# Fitting a minibinder to the surface of RidA

The binder covers a patch of the target made of one face of a helix and the loops around it, where small nonpolar side chains lie among polar and charged ones. The target is the enamine deaminase RidA from Nocardiopsaceae, a member of the YjgF/YER057c/UK114 family, and the binder is a helical protein of 64 residues. All structures and binding changes described here are computed predictions, not experimental observations.

Target sequence: MDLTPHKIVNPLSLADPVGFAHALVVTPGRVVHVGGQVARRSDGKVTGEGVVQQFDRALGNVVEALRVAGADPGHVVDMRVHTTDMRGYRLNGNTLASVYRRHMGRHYPPMAVIGVTELIDPAALVQIVCTAVVPDVRDTADPGEDDETREMLEGIEESSGPVVSAGPGPEDPGDPREREPA

Starting binder: NELFDYYLELAYEVIENSEGADMMELLYKANRIADVMEELGFSSEELDEYDAEAEELIEEKLAR

In silico complex, binder last:
């Protein structure tokens, strides 16, 4: 849940990206657009007395839409949060951070939180929109590919995930590198 | 595991030395340490344990 297959890009020339990423480079794949989610229950009623409770349910609805569409939170490449109660959002920042982590884990895509005058459902305090990309996995060989290429792709698919096999440097656990300071 | 304990102690020090930080800032710092642990090959179970412990440390600091 915590891994994203996309490349997070946080330039050192920009401020620390607390609670989001500055940029993300997409690994190509299926695009999943999640329509704006409010704190709507399955019966259609918006519930939750405040911005925290509504954010929690709305984000839960985003995650459910992702799941049914064949994605997970790590696939999210962009998120926008619209709220009619920005003051309440700021005042509850610590609790909202915990709620976000419960749904999204350690994945912070590019995102914005934007105050709006109204949402179309007058009971809604929060609406969350996101896009996800589920990277392609070659399940079938291109008929134009030669046999050697096709066998290689089939072998990779049957044995393991090809992306998991790349990662040589991090396996030196006894070296306290400065590359990613705490 | 000694290496796990090392990174958890690092998280504790970073959290305690972050004066005036809110929850999101403290999570950002703890997550940077988790990113290092992940690059070093810690399991998803170890990273989940770290995440839970770090969140508890953050909550304790913010309660003071």
């Amino acid at each position: 849940m915590d891994l994203t297959p996309h490349k997070i890009v946080n330039p050192l020339s920009l401020a620390d990206p607390v609670g989001f990423a500055h940029a993300l480079v997409v690994t190509p794949g299926r695009v999943v657009h999640v329509g704006g989610q409010v704190a709507r229950r399955s019966d259609g009623k918006v519930t939750g007395e405040g911005v925290v409770q509504q954010f929690d349910r709305a984000l839960g609805n985003v995650v459910e839409a992702l799941r049914v569409a064949g994605a997970d939170p790590g696939h999210v490449v962009d998120m926008r949060v619209h709220t009619t109660d920005m003051r309440g959002y700021r005042l509850n920042g610590n609790t909202l951070a915990s709620v976000y982590r419960r749904h999204m884990g350690r994945h912070y895509p590019p995102m914005a939180v934007i105050g709006v005058t109204e949402l179309i459902d007058p009971a809604a305090l929060v609406q969350i929109v996101c896009t996800a990309v589920v990277p392609d996995v070659r399940d079938t060989a291109d008929p134009g590919e030669d046999d050697e290429t096709r066998e290689m792709l089939e072998g990779i698919e049957e044995s393991s995930g090809p992306v998991v096999s790349a990662g040589p440097g991090p396996e030196d656990p006894g070296d306290p590198r400065e590359r990613e300071p705490a | 595991n000694e290496l796990f304990d090392y990174y958890l102690e690092l998280a504790y020090e970073v959290i305690e030395n972050s004066e005036g930080a809110d929850m999101m800032e403290l999570l950002y710092k703890a997550n940077r340490i988790a990113d290092v642990m992940e690059e070093l090959g810690f399991s998803s179970e170890e990273l989940d344990e770290y995440d839970a412990e770090a969140e508890e440390l953050i909550e304790e600091k913010l309660a003071r």

The binder's helix 2 makes most of the starting contacts. Its Met23 and Leu27 lie against the target helix that carries Asn94, Ala97 and Arg101, while its Met24, Glu25 and Tyr28 meet the target loop from Asp16 to Gly19. Binder Asn31 hydrogen-bonds to target Arg101, and acidic side chains on binder helices 2 and 3 pair with target Arg101 and Arg106.

Every mutation is in the binder. Each mutant is made from the best design so far and compared with it.

## The start of helix 2 and the helix 1 scaffold

Problem: What is the predicted binding consequence of Asp22Ser+Met23Lys+Met24Gln?

Solution: Reduced binding is predicted, so the starting design stays. In that design, binder Asp22 only grazes target Asn94. Binder Met23 makes a backbone hydrogen bond with that asparagine and rests against it and target Ala97, while binder Met24 fits against target Val18, Gly19 and Ala97. The mutant cannot be placed reliably, so its contacts are unknown. Polar glutamine may suit the nonpolar surroundings of position 24 poorly, but the three effects cannot be separated.

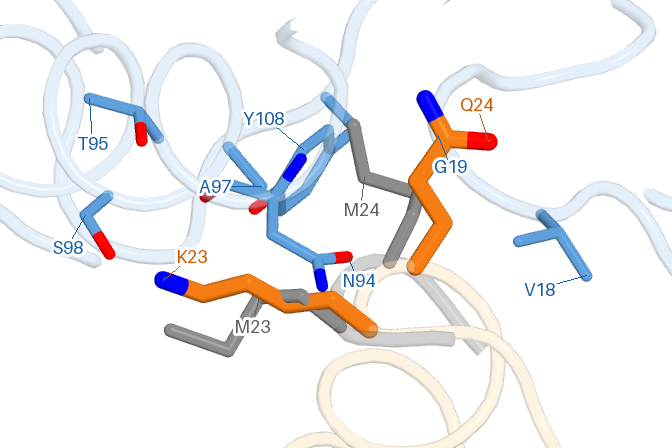
Met24Gln and Met23Lys are overlaid on the earlier pose near target Val18, Gly19, Asn94 and Ala97, with old side chains gray, new ones orange and target residues blue. Each close-up shows one of several predicted models, with close polar atoms joined by dashes; only those that persist from model to model count as bonds in the text.

Problem: Assume Leu3Thr is introduced. Is binding predicted to drop?

Solution: No, it is predicted to stay about level, and the mutation is not kept. Neither leucine nor the smaller, more polar threonine touches the target steadily from this site in helix 1. The pose shifts and binder Met23 gains a contact with target Ser98, with no evident benefit.

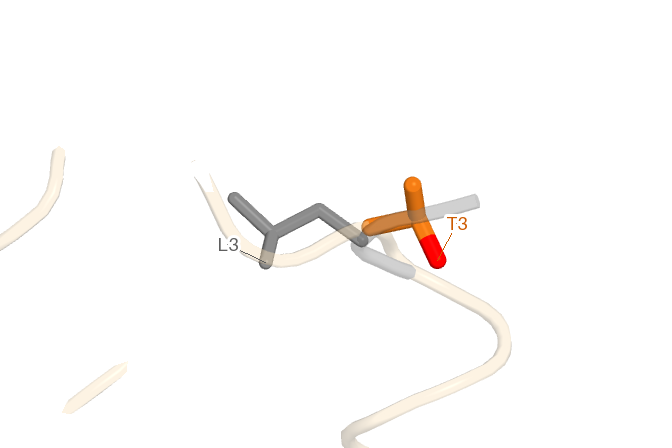
Leu3Thr is shown with the old binder laid onto the new pose and no target residue near enough to draw.

## Along the binding face of helix 2

Problem: Would Met23Lys+Leu27Tyr disrupt binding to the target?

Solution: Yes, binding is predicted to weaken, and the pair is dropped. Both original side chains lie on the target helix, binder Met23 against Asn94 and Ala97, and binder Leu27 against Ala97 and Arg101. The mutant brings a charge and a bulky ring to this surface at once. It has no dependable pose, and this comparison cannot say which change is responsible.

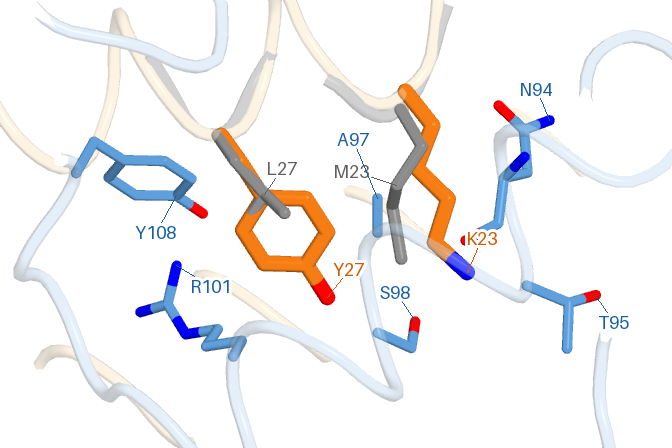
Leu27Tyr and Met23Lys are overlaid on the earlier pose beside target Asn94, Ala97, Ser98 and Arg101.

Problem: Is Leu27Arg+Asp35Glu+Glu39Lys harmful or helpful?

Solution: Harmful, according to the prediction, so the starting design remains. Beforehand, binder Leu27 touches target Ala97 and Arg101, binder Asp35 forms a salt bridge with target Arg106, and binder Glu39 has no steady partner. No clear bound arrangement emerges afterwards. The mutations make helix 2 more positive opposite the target's arginines, so repulsion is a plausible cause, though none of them is tested alone.

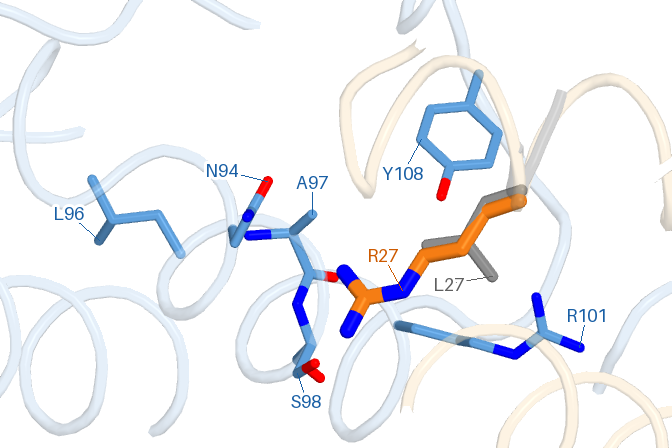
Leu27Arg is overlaid on the earlier pose near target Ala97, Ser98, Arg101 and Tyr108.

Problem: Up, down or flat: how does Met23Lys+Glu38Gln affect predicted binding?

Solution: Up. This mutant becomes the best design so far, and both mutations carry forward. Binder Lys23 keeps methionine's backbone hydrogen bond to target Asn94 and its packing against Asn94 and Ala97, and adds a hydrogen bond to target Ser98. Lysine can do both jobs because a long hydrocarbon stem leads to its polar tip.

The pose shifts, and binder Gln38 hydrogen-bonds to target Asp2, whereas Glu38 pairs with target Arg106. A neutral amide should approach an aspartate more easily than an acid can. Either mutation, or both, may supply the gain.

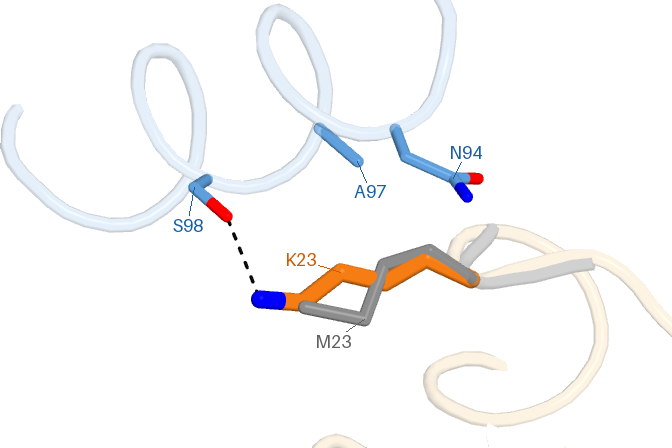
Met23Lys is shown beside target Asn94, Ala97 and Ser98, with the old binder laid onto the new pose.

## The interface rim and the sites facing target Arg101

Problem: Is Leu10Gln+Glu59Arg worse at binding than the best design so far?

Solution: Yes, it is predicted to be far worse, and it is set aside. Binder Leu10 in helix 1 has no lasting target contact, and binder Glu59 in helix 3 only brushes target Ser98. Even so, the mutant cannot be positioned with confidence. The contacts do not explain so large a loss.

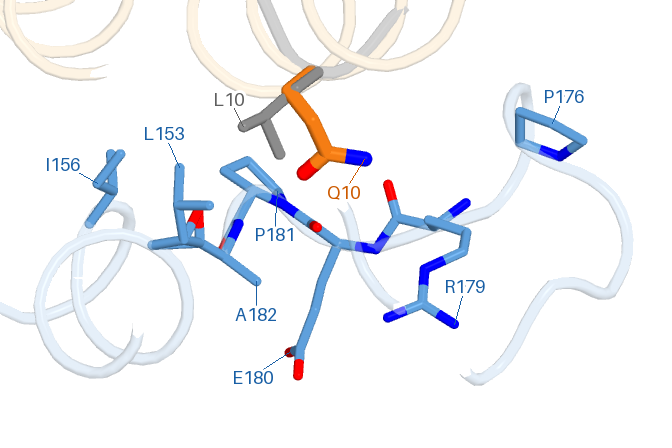
Leu10Gln is overlaid on the earlier pose with target Leu153, Ile156, Pro176 and Arg179.

Problem: How would you summarise the effect of Arg32Asp+Ser44Glu+Leu47Ile on binding?

Solution: Greatly reduced binding is predicted, and none of these mutations is kept. Binder Arg32, Ser44 and Leu47 make only glancing contact with target Val164, Met1 and Arg106, respectively. The mutant has no trustworthy pose. A charge reversal, an added acid and a beta-branched side chain could disturb the binder's own helices, but the contacts offer no clear cause.

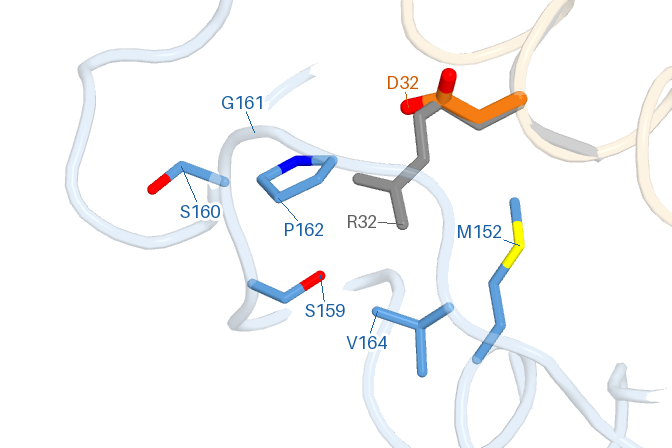
Arg32Asp is overlaid on the earlier pose near target Met152, Pro162 and Val164.

Problem: Suppose Glu9Ala+Leu27Arg is introduced. Is binding predicted to drop?

Solution: Yes, it is predicted to drop steeply, so the pair is discarded. Binder Glu9 has no regular partner on the target, whereas binder Leu27 leans on target Arg101. The new contacts cannot be determined. Both mutants carrying Arg27 fare poorly, which fits repulsion between neighbouring arginines, although each carries other changes too.

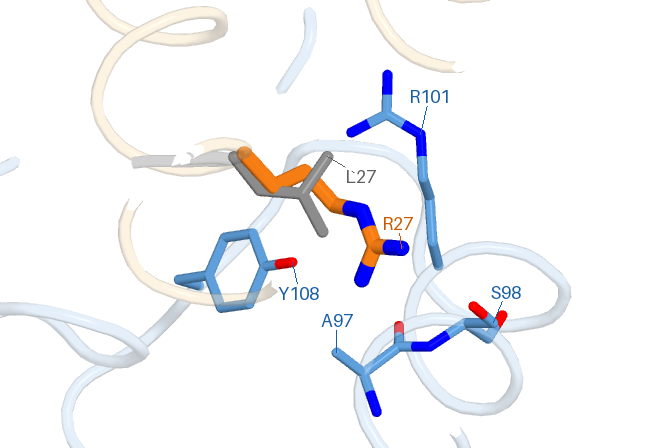
Leu27Arg is laid onto the earlier pose beside target Ala97, Ser98, Arg101 and Tyr108.

Problem: Would Leu10Lys+Asn31Glu disrupt binding?

Solution: Yes, the predicted disruption is severe, and the best design so far stands. In that design, binder Asn31 hydrogen-bonds to target Arg101 and lies against target Arg106, while binder Leu10 makes no steady contact. An acid looks well matched to these arginines, yet the mutant finds no reliable placement. Glutamate may be too long for the site, or Lys10 may be responsible.

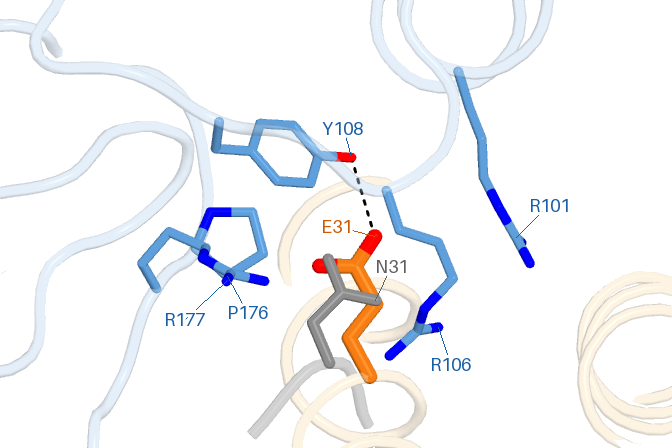
Asn31Glu is shown with target Arg101, Arg106 and Tyr108.

Problem: Is Tyr6Phe+Arg32Gln harmful or helpful?

Solution: Very harmful, in the prediction, and it is not retained. Binder Tyr6 has no persistent target contact, and binder Arg32 just reaches target Val164. Removing a hydroxyl from one and the charge from the other leaves the pose uncertain, for reasons these sparse contacts do not reveal.

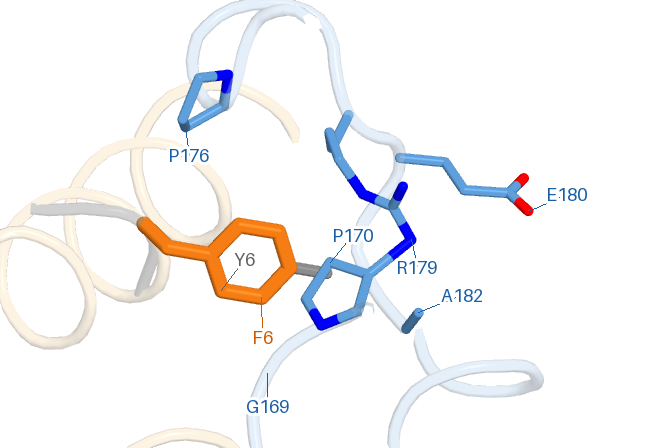
Tyr6Phe is overlaid on the earlier pose near target Pro170, Pro176 and Arg179.

Problem: Does predicted binding go up, go down or stay flat with Tyr6Arg+Glu13Pro?

Solution: Down, so neither mutation carries forward. Neither original residue touches the target consistently, and the mutant's bound position is unresolved. Proline lacks the backbone amide hydrogen that helical bonding needs, so it may distort binder helix 1, but its effect is not isolated from that of Arg6.

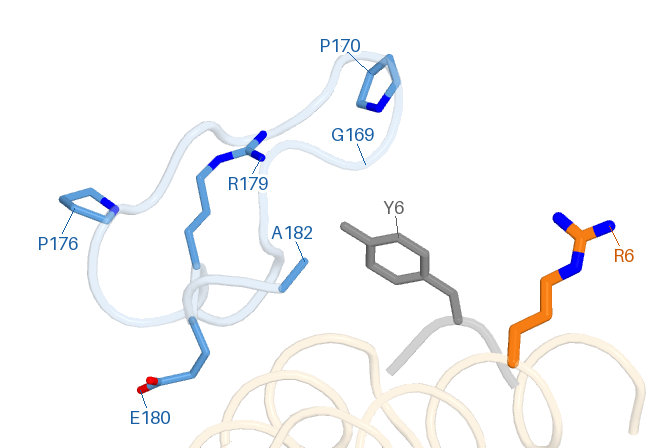
Tyr6Arg is shown with target Pro170, Pro176, Arg179 and Glu180.

Problem: Is the Leu27Tyr mutant worse at binding than the best design so far?

Solution: Yes, it is computed to be much worse, and it is not adopted. Binder Leu27 sits against target Arg101, while the tyrosine version has no convincing pose. Here the loss belongs to a single mutation. The larger ring may fit poorly with this design's particular neighbours and orientation.

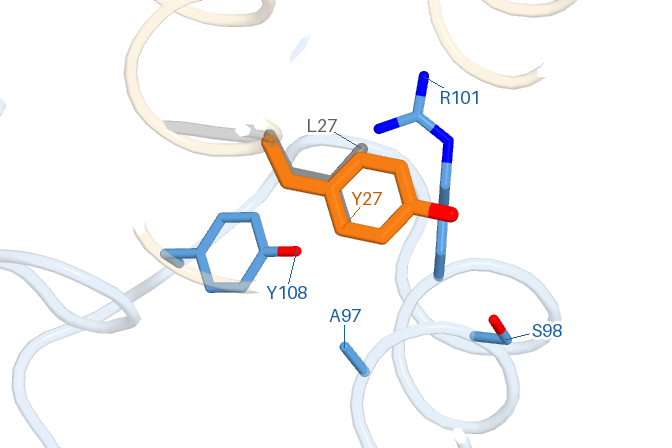
Leu27Tyr is overlaid on the earlier pose beside target Ala97, Ser98, Arg101 and Tyr108.

Problem: What is the binding consequence of Asn31Asp?

Solution: Greatly enhanced binding is predicted, and this becomes the best design so far. Binder Asp31 replaces asparagine's hydrogen bond to target Arg101 with a salt bridge and still rests against target Arg106. Aspartate is nearly the same shape as asparagine, so the likely benefit is a negative charge between the arginines without extra length.

As the pose shifts, binder Glu25 loses its contact with target Val18, and binder Asp51 loses a backbone hydrogen bond with target Arg101. The gain apparently outweighs both. The contrast with Asn31Glu suggests that reach matters, although that mutant also carries Leu10Lys.

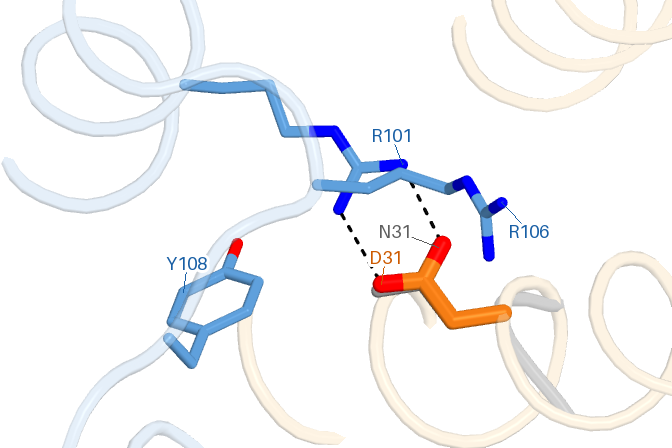
Asn31Asp is shown near target Arg101, Arg106 and Tyr108, with the old binder laid onto the new pose.

Problem: Assume Tyr7Phe+Leu10Glu+Leu27Tyr is introduced. Is binding predicted to drop?

Solution: No, it is predicted to rise, and all three mutations join the best design so far. Binder positions 7 and 10 have no steady target contact before or after. The pose shifts, and binder Tyr27 spans target Ala97 and Arg101, where leucine in the preceding design reaches only Arg101.

A flat aromatic ring can pack well along an arginine, yet the earlier Tyr27 mutants fare poorly. Binder Asp31 may now set a pose that accommodates the ring, or the helix 1 mutations may help indirectly. Tyrosine cannot be credited alone.

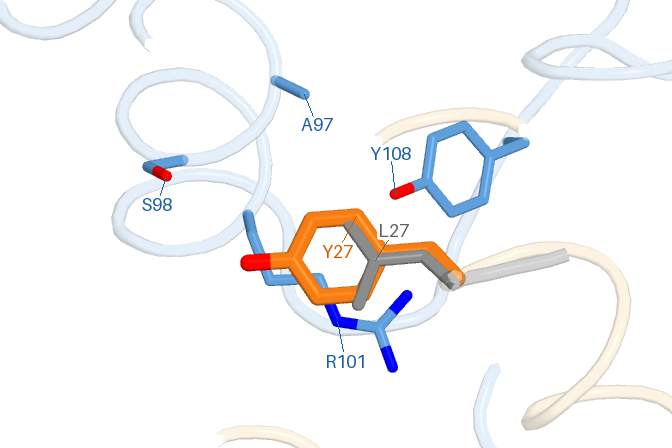
Leu27Tyr is shown with target Ala97, Ser98, Arg101 and Tyr108.

## Helix 3 beside target Asn94

Problem: Would Leu62Thr disrupt binding to the target?

Solution: Yes, weaker binding is predicted, so leucine stays. Either side chain at binder position 62 only skims target Asn94. However, the pose shifts, and binder Gln38 loses its hydrogen bond to target Asp2 while binder Asp51 loses its salt bridge to target Arg101. Threonine favours helices less than leucine does, so it may act indirectly by changing how helix 3 sits.

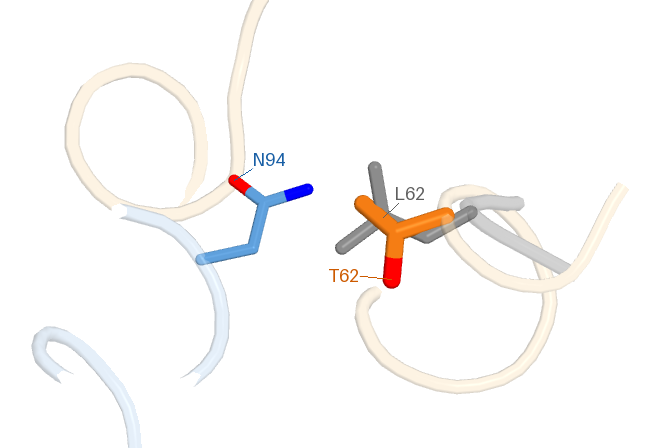
Leu62Thr is shown beside target Asn94, with the old binder laid onto the new pose.

## The whole interface

The best design overall carries Tyr7Phe+Leu10Glu+Met23Lys+Leu27Tyr+Asn31Asp+Glu38Gln. It is predicted to bind far better than the starting design, and its interface is modelled with confidence.

Final binder: NELFDYFLEEAYEVIENSEGADKMELYYKADRIADVMQELGFSSEELDEYDAEAEELIEEKLAR

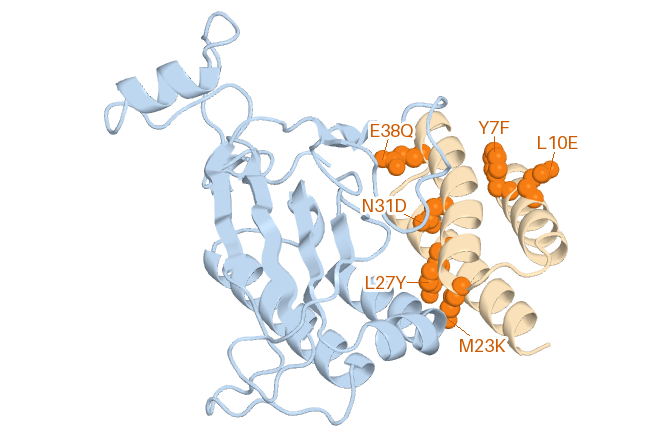
The final complex is shown with the target pale blue, the binder pale orange and the side chains that differ from the start as orange spheres.

The predictions most clearly favour a short acidic side chain at binder position 31. Both Asp31 and the binder's Asp51 form salt bridges with target Arg101 and lie against target Arg106, which binder Ala34 also touches.

Around this charged centre, the favoured design has long or aromatic side chains. Binder Met24 gives nonpolar contact with target Val18, Gly19, Ala97 and Tyr108. Binder Tyr28 covers target Asp16, Pro17 and Val18 and hydrogen-bonds to Asp16, though no alternative is tested there. Binder Lys23, which combines packing with a hydrogen bond to target Ser98, is favoured together with neutral Gln38 facing target Asp2. Binder position 27 suits an uncharged packing residue, with tyrosine favoured only in the company of Asp31, Phe7 and Glu10.

The predictions argue against threonine at binder position 62 and, less certainly because they come with other mutations, against arginine at 27, glutamine at 24, glutamate at 31, proline within helix 1 and the replacement of Arg32. They also favour caution at sites that hardly touch the target, and judging each mutation in the design that will carry it.